# Mutations in a nanobody designed against a DUF4354 family protein

The target is a DUF4354 family protein from Pseudomonas aeruginosa: PPAISRFFTLLPLGISHPLSVFARQGDKGSVSVGDKHFRTQAFKVRLVNAAKSEISLKNSCLVAQSAAGQSFRLDTVDEELTADTLKPGASVEGDAIFASEDDAVYGASLVRLSDRCK

The starting nanobody, numbered sequentially along its chain: QVQLVETGGGLVQAGGSLRLSCAASGRKLRSMLIAWFRQAPGTEREFVALISLSRVEDYADSVKGRFVISRDNDKNMAYLQMNSLKSEDTAIYYCGAVQKVGYDPEDFLELIDYWGQGTQVTVSS

A model of the two together, with the target as the first chain:
């Protein structure tokens, strides 16, 4: 079943603005890297800026989580999801691909945007 | 039209260090998984290290603890810091980028969409 999540970020002035993250599960897969084997889970993600002001995405990253709270590494995203900003009323969408060394990533059901990105 | 260009190779004595750079153009590195491979004469291209978008690193056992991969998405650069170099590290080093990780159980090498030209690293005793 697709995962949909929504969160609000408080700005330094205490203002909440609605950036919506919609996600649904896509294809499962796997890949071998050297002598290691990783499982992959795609999500179709849509980011929607419902605010009246432009939102910066430059320091944000997508995080997928299981119901138990485990997070998974993000391996690739479609280029549309790398926009530096999102204008008022605009949306972008594309695939985000997460991975784990075991099959735990297949239990990922929530995608959110984090501002704790390097 | 993505281009990757490696720099920083050269001749170094065993025990020394080198830092390789991979400059990307044509596409933002922050959408792609970045990896380093190497190839010595008469051998297959061998996985060295990767770094995911979430900055999770993975290394071949032969370089773990000695090499450090990193990326600077603002500069569209990736790096491989090579320390405690050994003669068996002598190879051509290639930067590779994966635009979209596959859903097929095939080898990661086959998923690399873009390769650099390579830069020679030679470790002398």
């Amino acid at each position: 079943p697709p995962a949909i999540s929504r969160f609000f970020t408080l700005l330094p002035l205490g203002i909440s603005h609605p950036l919506s993250v919609f996600a649904r599960q896509g294809d499962k897969g796997s890949v071998s890297v050297g002598d290691k084997h990783f499982r992959t889970q795609a999500f179709k993600v849509r980011l929607v800026n419902a605010a009246k002001s432009e939102i910066s995405l430059k320091n944000s990253c997508l995080v997928a989580q299981s119901a138990a709270g485990q997070s998974f590494r993000l391996d690739t995203v479609d280029e549309e999801l790398t926009a530096d900003t999102l204008k008022p009323g605009a949306s972008v969408e594309g695939d985000a691909i997460f991975a784990s060394e075991d099959d735990a990533v297949y239990g990922a059901s929530l995608v959110r945007l984090s501002d704790r990105c390097k | 039209q993505v281009q990757l260009v490696e720099t920083g190779g050269g001749l170094v004595q065993a025990g020394g260090s080198l830092r390789l750079s991979c400059a990307a153009s044509g596409r933002k590195l922050r959408s792609m998984l970045i990896a380093w491979f190497r190839q010595a004469p008469g051998t297959e291209r061998e996985f060295v290290a990767l770094i995911s978008l979430s900055r999770v690193e993975d290394y071949a056992d032969s370089v773990k603890g000695r090499f450090v991969i990193s990326r600077d998405n603002d500069k569209n650069m990736a790096y491989l810091q090579m320390n405690s170099l050994k003669s068996e590290d002598t190879a051509i080093y290639y930067c590779g980028a994966v635009q979209k990780v596959g859903y097929d159980p095939e080898d990661f090498l086959e998923l690399i969409d873009y390769w650099g030209q390579g830069t020679q690293v030679t470790v002398s005793s």

All structures and binding outcomes here come from computed predictions, and none has been measured.

1. We begin with three mutations in the binder: leucine 33 to asparagine, aspartate 58 to tyrosine and leucine 111 to methionine. Together they shift predicted binding far below that of the starting design, which we keep. Originally, Leu33 rests against the target's Asp75, Asp58 forms a salt bridge with its Lys36, and Leu111 touches its Val31. The mutant has no reliable pose, so we cannot tell which change matters.

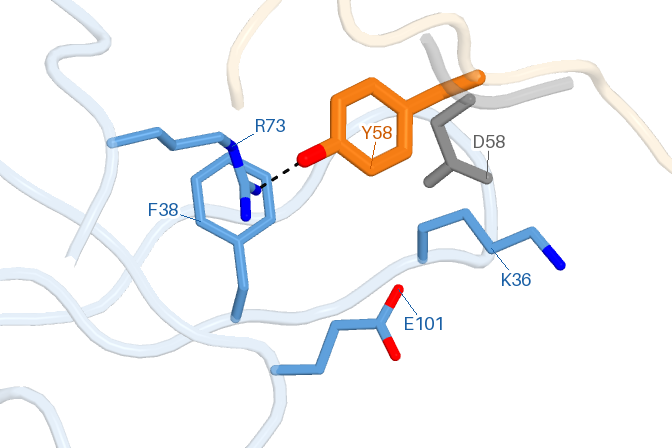
Aspartate 58 to tyrosine near target Lys36, Phe38 and Arg73, with the old side chain gray, the new one orange and target residues blue. These views use one predicted model apiece and draw its polar contacts as dashes; the text counts only contacts that most of the models share.

2. Applied to the starting design, arginine 30 to lysine with glutamine 99 to proline favors predicted binding, giving a new best design so far. Lys30 does what arginine did, pairing with the target's Asp84 and hydrogen bonding to its Thr82 backbone. Pro99, like glutamine, only grazes the target. Proline may stiffen the CDR3 loop, but the contacts offer no clear explanation.

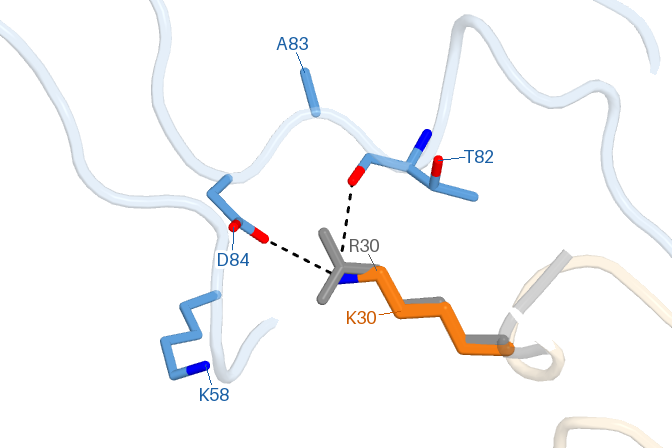
Arginine 30 to lysine near target Thr82, Ala83 and Asp84.

3. The predicted affinity conferred by serine 52 to threonine, tyrosine 103 to serine and phenylalanine 108 to leucine exceeds that of the best design so far, and we carry all three forward. Thr52 keeps serine's contact with target Arg73, adds one with Asp75 and hydrogen bonds to the Leu74 backbone. Ser103 gives up tyrosine's contacts except with target Asp27, while Leu108 still holds target Ser32 and Val33. The binder's Val101 now reaches target Val31 and Ile97, so smaller side chains may let CDR3 settle closer.

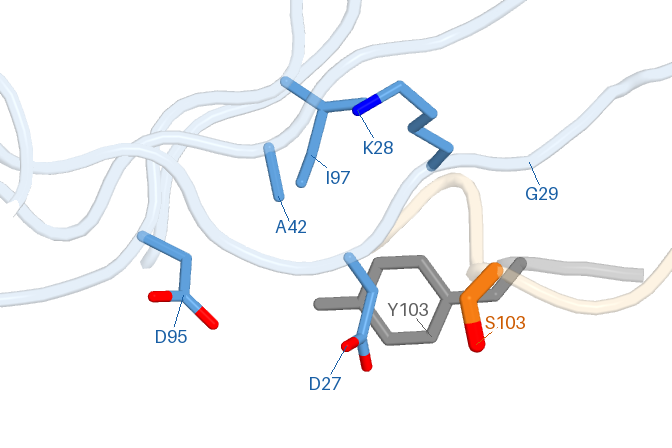
Tyrosine 103 to serine near target Asp27, Ala42, Asp95 and Ile97.

4. Leucine 53 to valine, aspartate 104 to glycine and aspartate 107 to threonine, placed in the best design so far, favorably shift predicted binding, and all are kept. Val53 covers the target strand from Leu74 to Val77, as leucine did, and adds a backbone hydrogen bond with Asp75. Valine's preference for strand geometry may help. Positions 104 and 107 have little contact before or after, though shedding negative charge could suit this acidic site.

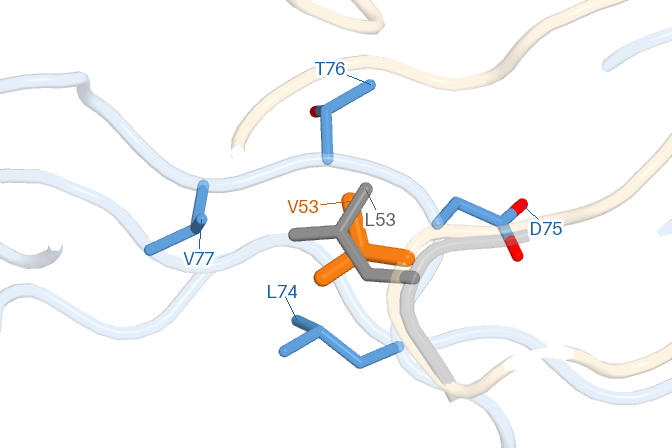
Leucine 53 to valine beside target Leu74, Asp75, Thr76 and Val77.

5. Applied to the best design so far, arginine 55 to glycine, aspartate 58 to glutamate and proline 99 to arginine are together predicted to be binding-neutral, so we do not adopt them. Gly55 loses arginine's hydrogen bond to the target's Lys118 backbone. The longer Glu58 keeps the salt bridge with target Lys36 and also reaches Arg73 and Phe38, which may compensate. Position 99 remains peripheral.

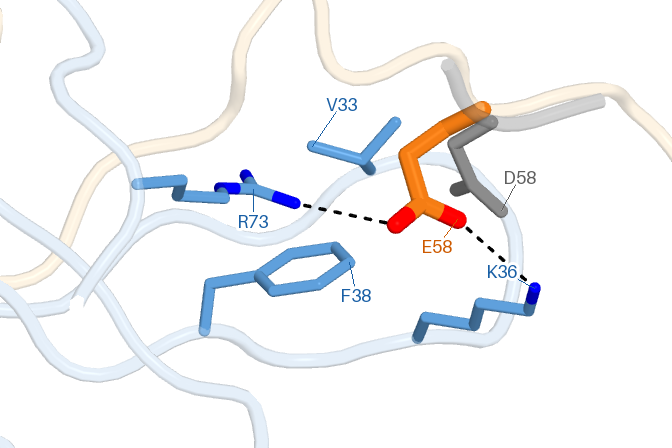
Aspartate 58 to glutamate near target Lys36, Phe38 and Arg73.

6. The predicted affinity conferred by glutamate 57 to isoleucine, valine 101 to leucine and glutamate 106 to lysine about equals that of the best design so far, which stays. Position 57 has no lasting contact either way. Leu101 keeps valine's hydrogen bond to target Thr76 and its packing against Ile97. Position 106 holds target Ser30 and Ser32 through its backbone, which probably explains why reversing its charge is tolerated.

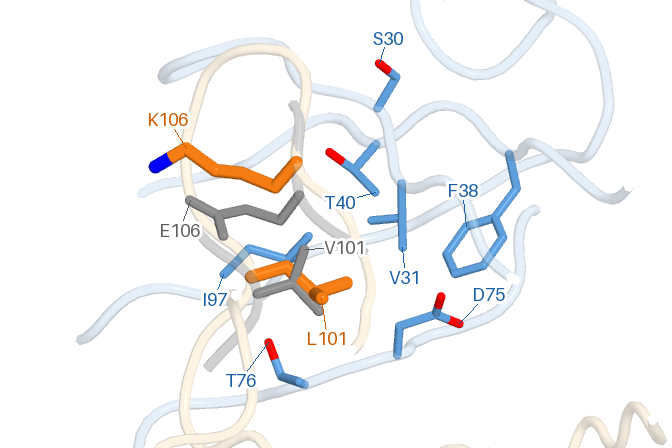
Valine 101 to leucine and glutamate 106 to lysine near target Ser30, Thr76 and Ile97.

7. Isoleucine 34 to methionine and glutamate 57 to threonine leave predicted binding about where it was, and neither is carried forward. Neither position engages the target steadily, before or after, so little change is what we might expect.

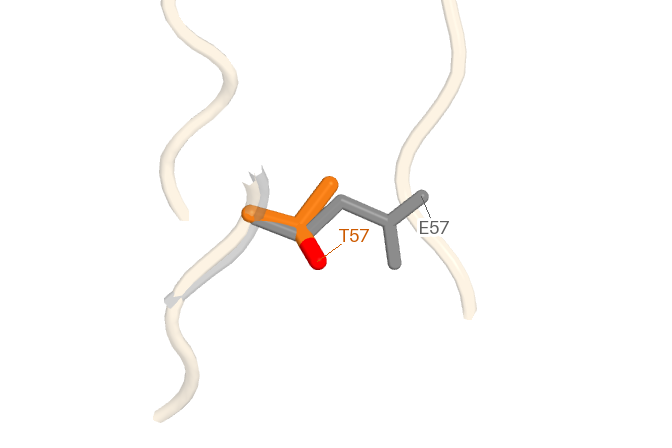
Glutamate 57 to threonine, with no target residue close enough to be drawn.

8. Applied to the best design so far, threonine 52 to serine, serine 54 to threonine and proline 99 to glycine strongly disfavor predicted binding, and we discard them. Ser52 loses threonine's contact with target Asp75 and its hydrogen bond to Leu74. Thr54 loses the backbone pairing with Leu74, and the binder's Val53 loses its own with Asp75. CDR2 seems to be loosening from the strand, although a more flexible Gly99 could also contribute.

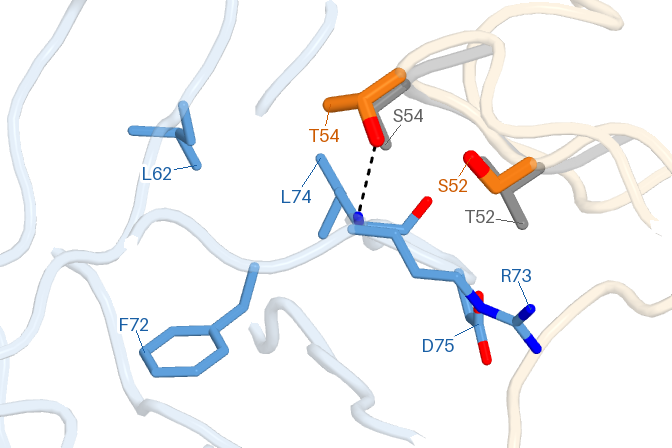
Serine 54 to threonine and threonine 52 to serine near target Arg73, Leu74 and Asp75.

9. The predicted affinity conferred by serine 31 to aspartate and proline 105 to isoleucine trails far behind that of the best design so far, which stays. Asp31 keeps serine's backbone bond with target Val77, but brings a negative charge close to Glu79, and the binder's Arg27 loses its salt bridge to that glutamate. Repulsion is plausible. Position 105 only brushes target Ser30, though losing proline could reshape the loop.

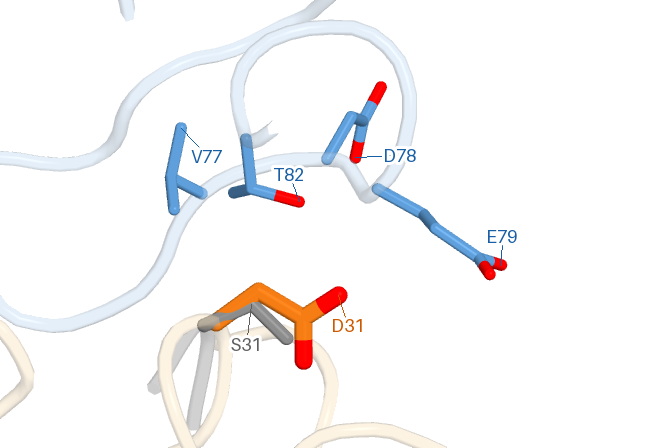
Serine 31 to aspartate near target Val77, Glu79 and Thr82.

10. Valine 101 to leucine, this time with glycine 102 to serine, leaves predicted binding essentially unchanged, so the best design so far stands. Leu101 trades contact with target Thr40 for Asp75, while keeping Ile97 and the hydrogen bond to Thr76. Position 102 stays marginal. The Arg27 salt bridge to target Glu79 disappears here too, so it appears dispensable.

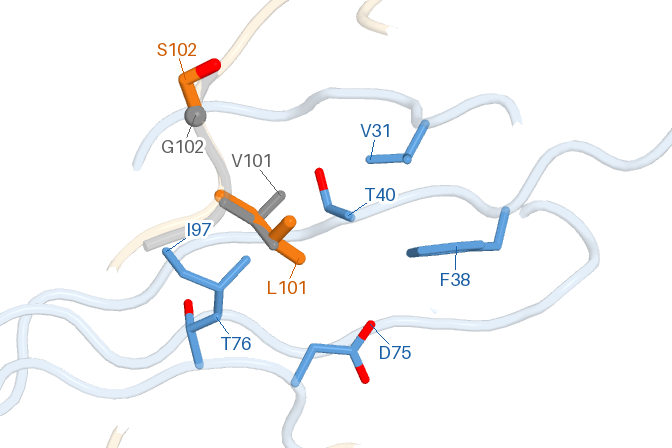
Valine 101 to leucine and glycine 102 to serine near target Thr40, Asp75, Thr76 and Ile97.

11. Applied to the best design so far, arginine 27 to tryptophan, lysine 100 to histidine and threonine 107 to leucine disfavor predicted binding and are dropped. Trp27 loses arginine's hold on target Glu79. His100 touches target Asp95 and Ile97 but, being mostly uncharged, lacks lysine's salt bridges with Asp78 and Asp95. Position 107 stays peripheral, so the missing positive charges are the likeliest cause.

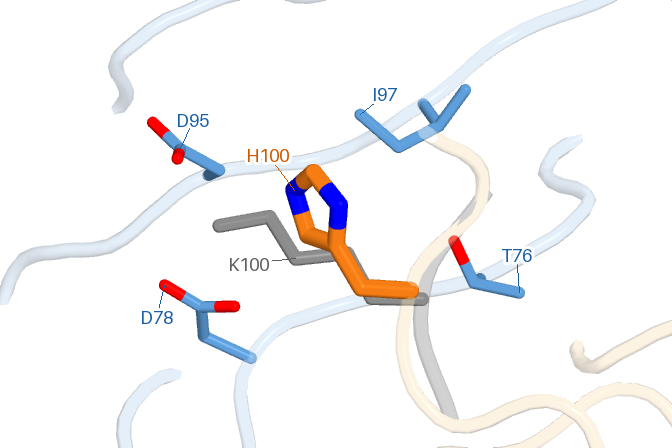
Lysine 100 to histidine near target Asp78, Asp95 and Ile97.

12. The predicted affinity conferred by serine 31 to methionine, threonine 52 to tryptophan and glutamate 106 to histidine falls far below that of the best design so far, and we keep none. Met31 adds contact with target Glu79, while the binder's Arg27 lets go of it. Trp52 reaches target Phe38 and Ala99 but loses the hydrogen bond to Leu74, and the binder's Val53 again unpairs from Asp75. His106 keeps its backbone bonds, so we suspect bulk at 31 or 52.

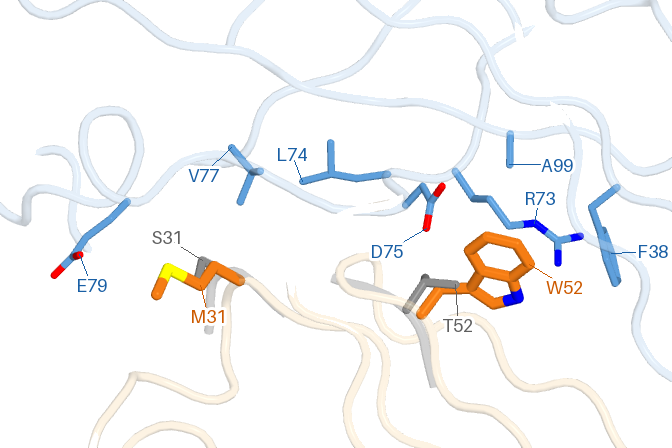
Threonine 52 to tryptophan and serine 31 to methionine near target Phe38, Leu74, Asp75 and Glu79.

13. Arginine 55 to aspartate and valine 101 to histidine leave predicted binding roughly where it was, and we do not adopt them. Asp55 abandons target Lys118, again suggesting that this contact is optional. His101 still packs against target Thr40 and Ile97, adds Val31, and exchanges valine's hydrogen bond to Thr76 for one to Asp75.

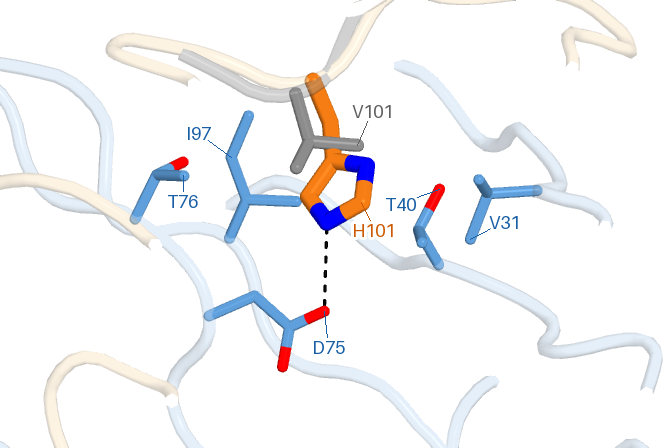
Valine 101 to histidine near target Val31, Thr40, Asp75, Thr76 and Ile97.

14. Applied to the best design so far, leucine 33 to asparagine, valine 53 to leucine and tyrosine 59 to alanine strongly disfavor predicted binding and are set aside. Asn33 replaces packing on target Asp75 with hydrogen bonds, and Ala59 loses a faint contact with Lys36. Leu53 loses the backbone pairing with target Leu74 and Asp75, and the binder's Ser31 releases Val77. Leucine paired with Leu74 in the starting design, so it may not be disrupting the strand alone.

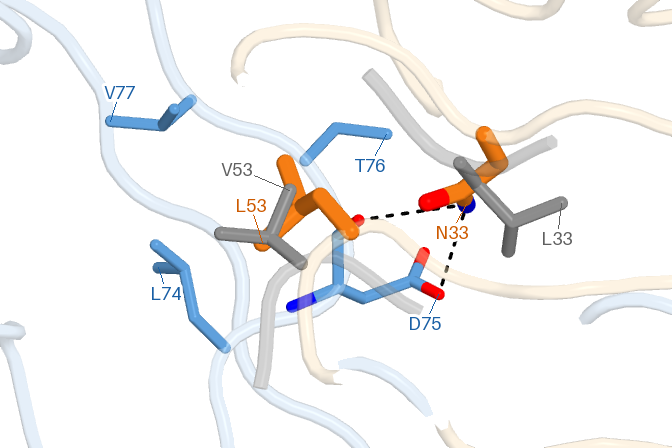
Valine 53 to leucine and leucine 33 to asparagine beside target Leu74, Asp75, Thr76 and Val77.

15. The predicted affinity conferred by serine 31 to arginine, tyrosine 59 to glycine and threonine 107 to valine lies far below that of the best design so far, which stays. No dependable pose emerges. Of the replaced residues, only Ser31 had firm contact, with target Val77. Arginine may be too large there, or losing Tyr59 may unsettle the nanobody itself.

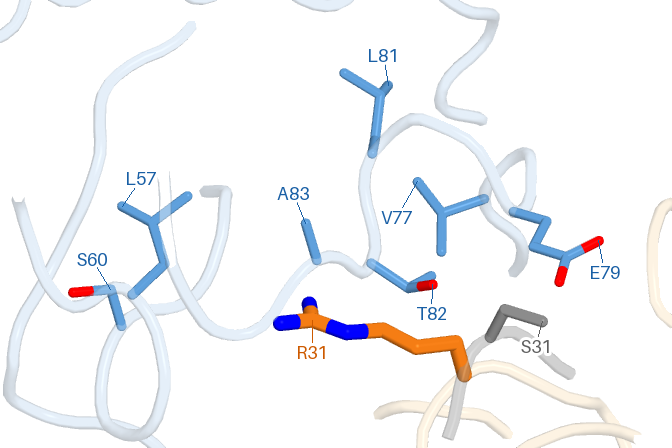
Serine 31 to arginine near target Val77, Glu79 and Thr82.

The best design overall is mutant 4, which also carries the mutations of mutants 2 and 3. It has a confidently modelled interface and far better predicted binding than the start: QVQLVETGGGLVQAGGSLRLSCAASGRKLKSMLIAWFRQAPGTEREFVALITVSRVEDYADSVKGRFVISRDNDKNMAYLQMNSLKSEDTAIYYCGAVPKVGSGPETLLELIDYWGQGTQVTVSS

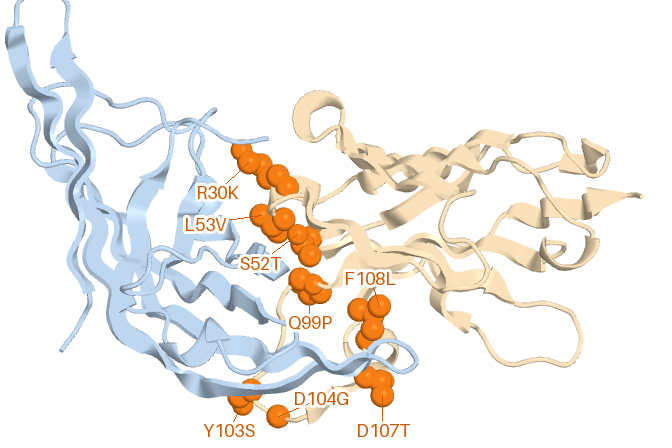
The final complex, with the target pale blue, the binder pale orange and side chains that differ from the start as orange spheres.

So what does this target want? The predictions favor close backbone pairing with its strand from Leu74 to Val77, supported by compact binder residues: Ser31, Thr52, Val53 and Ser54. They favor positive charges facing its acidic residues, especially Lys100 at Asp78 and Asp95, with Lys30 at Asp84, and an acid at binder position 58 facing Lys36. Along the target strand from Ser30 to Val33, binder positions 106 and 108 supply backbone bonds, while Phe47, Leu50, Leu108 and Leu111 cover Val31 and Val33 with hydrophobic side chains. Binder positions 55, 57, 101 and 106 appear tolerant of change.

The predictions argue against a large or acidic residue at binder position 31, tryptophan at 52, asparagine at 33, and removing Tyr59 or the charge at 100. Each was tried only alongside other mutations, so these remain inferences. Above all, the predictions favor preserving the strand pairing, even when another side chain offers extra contacts.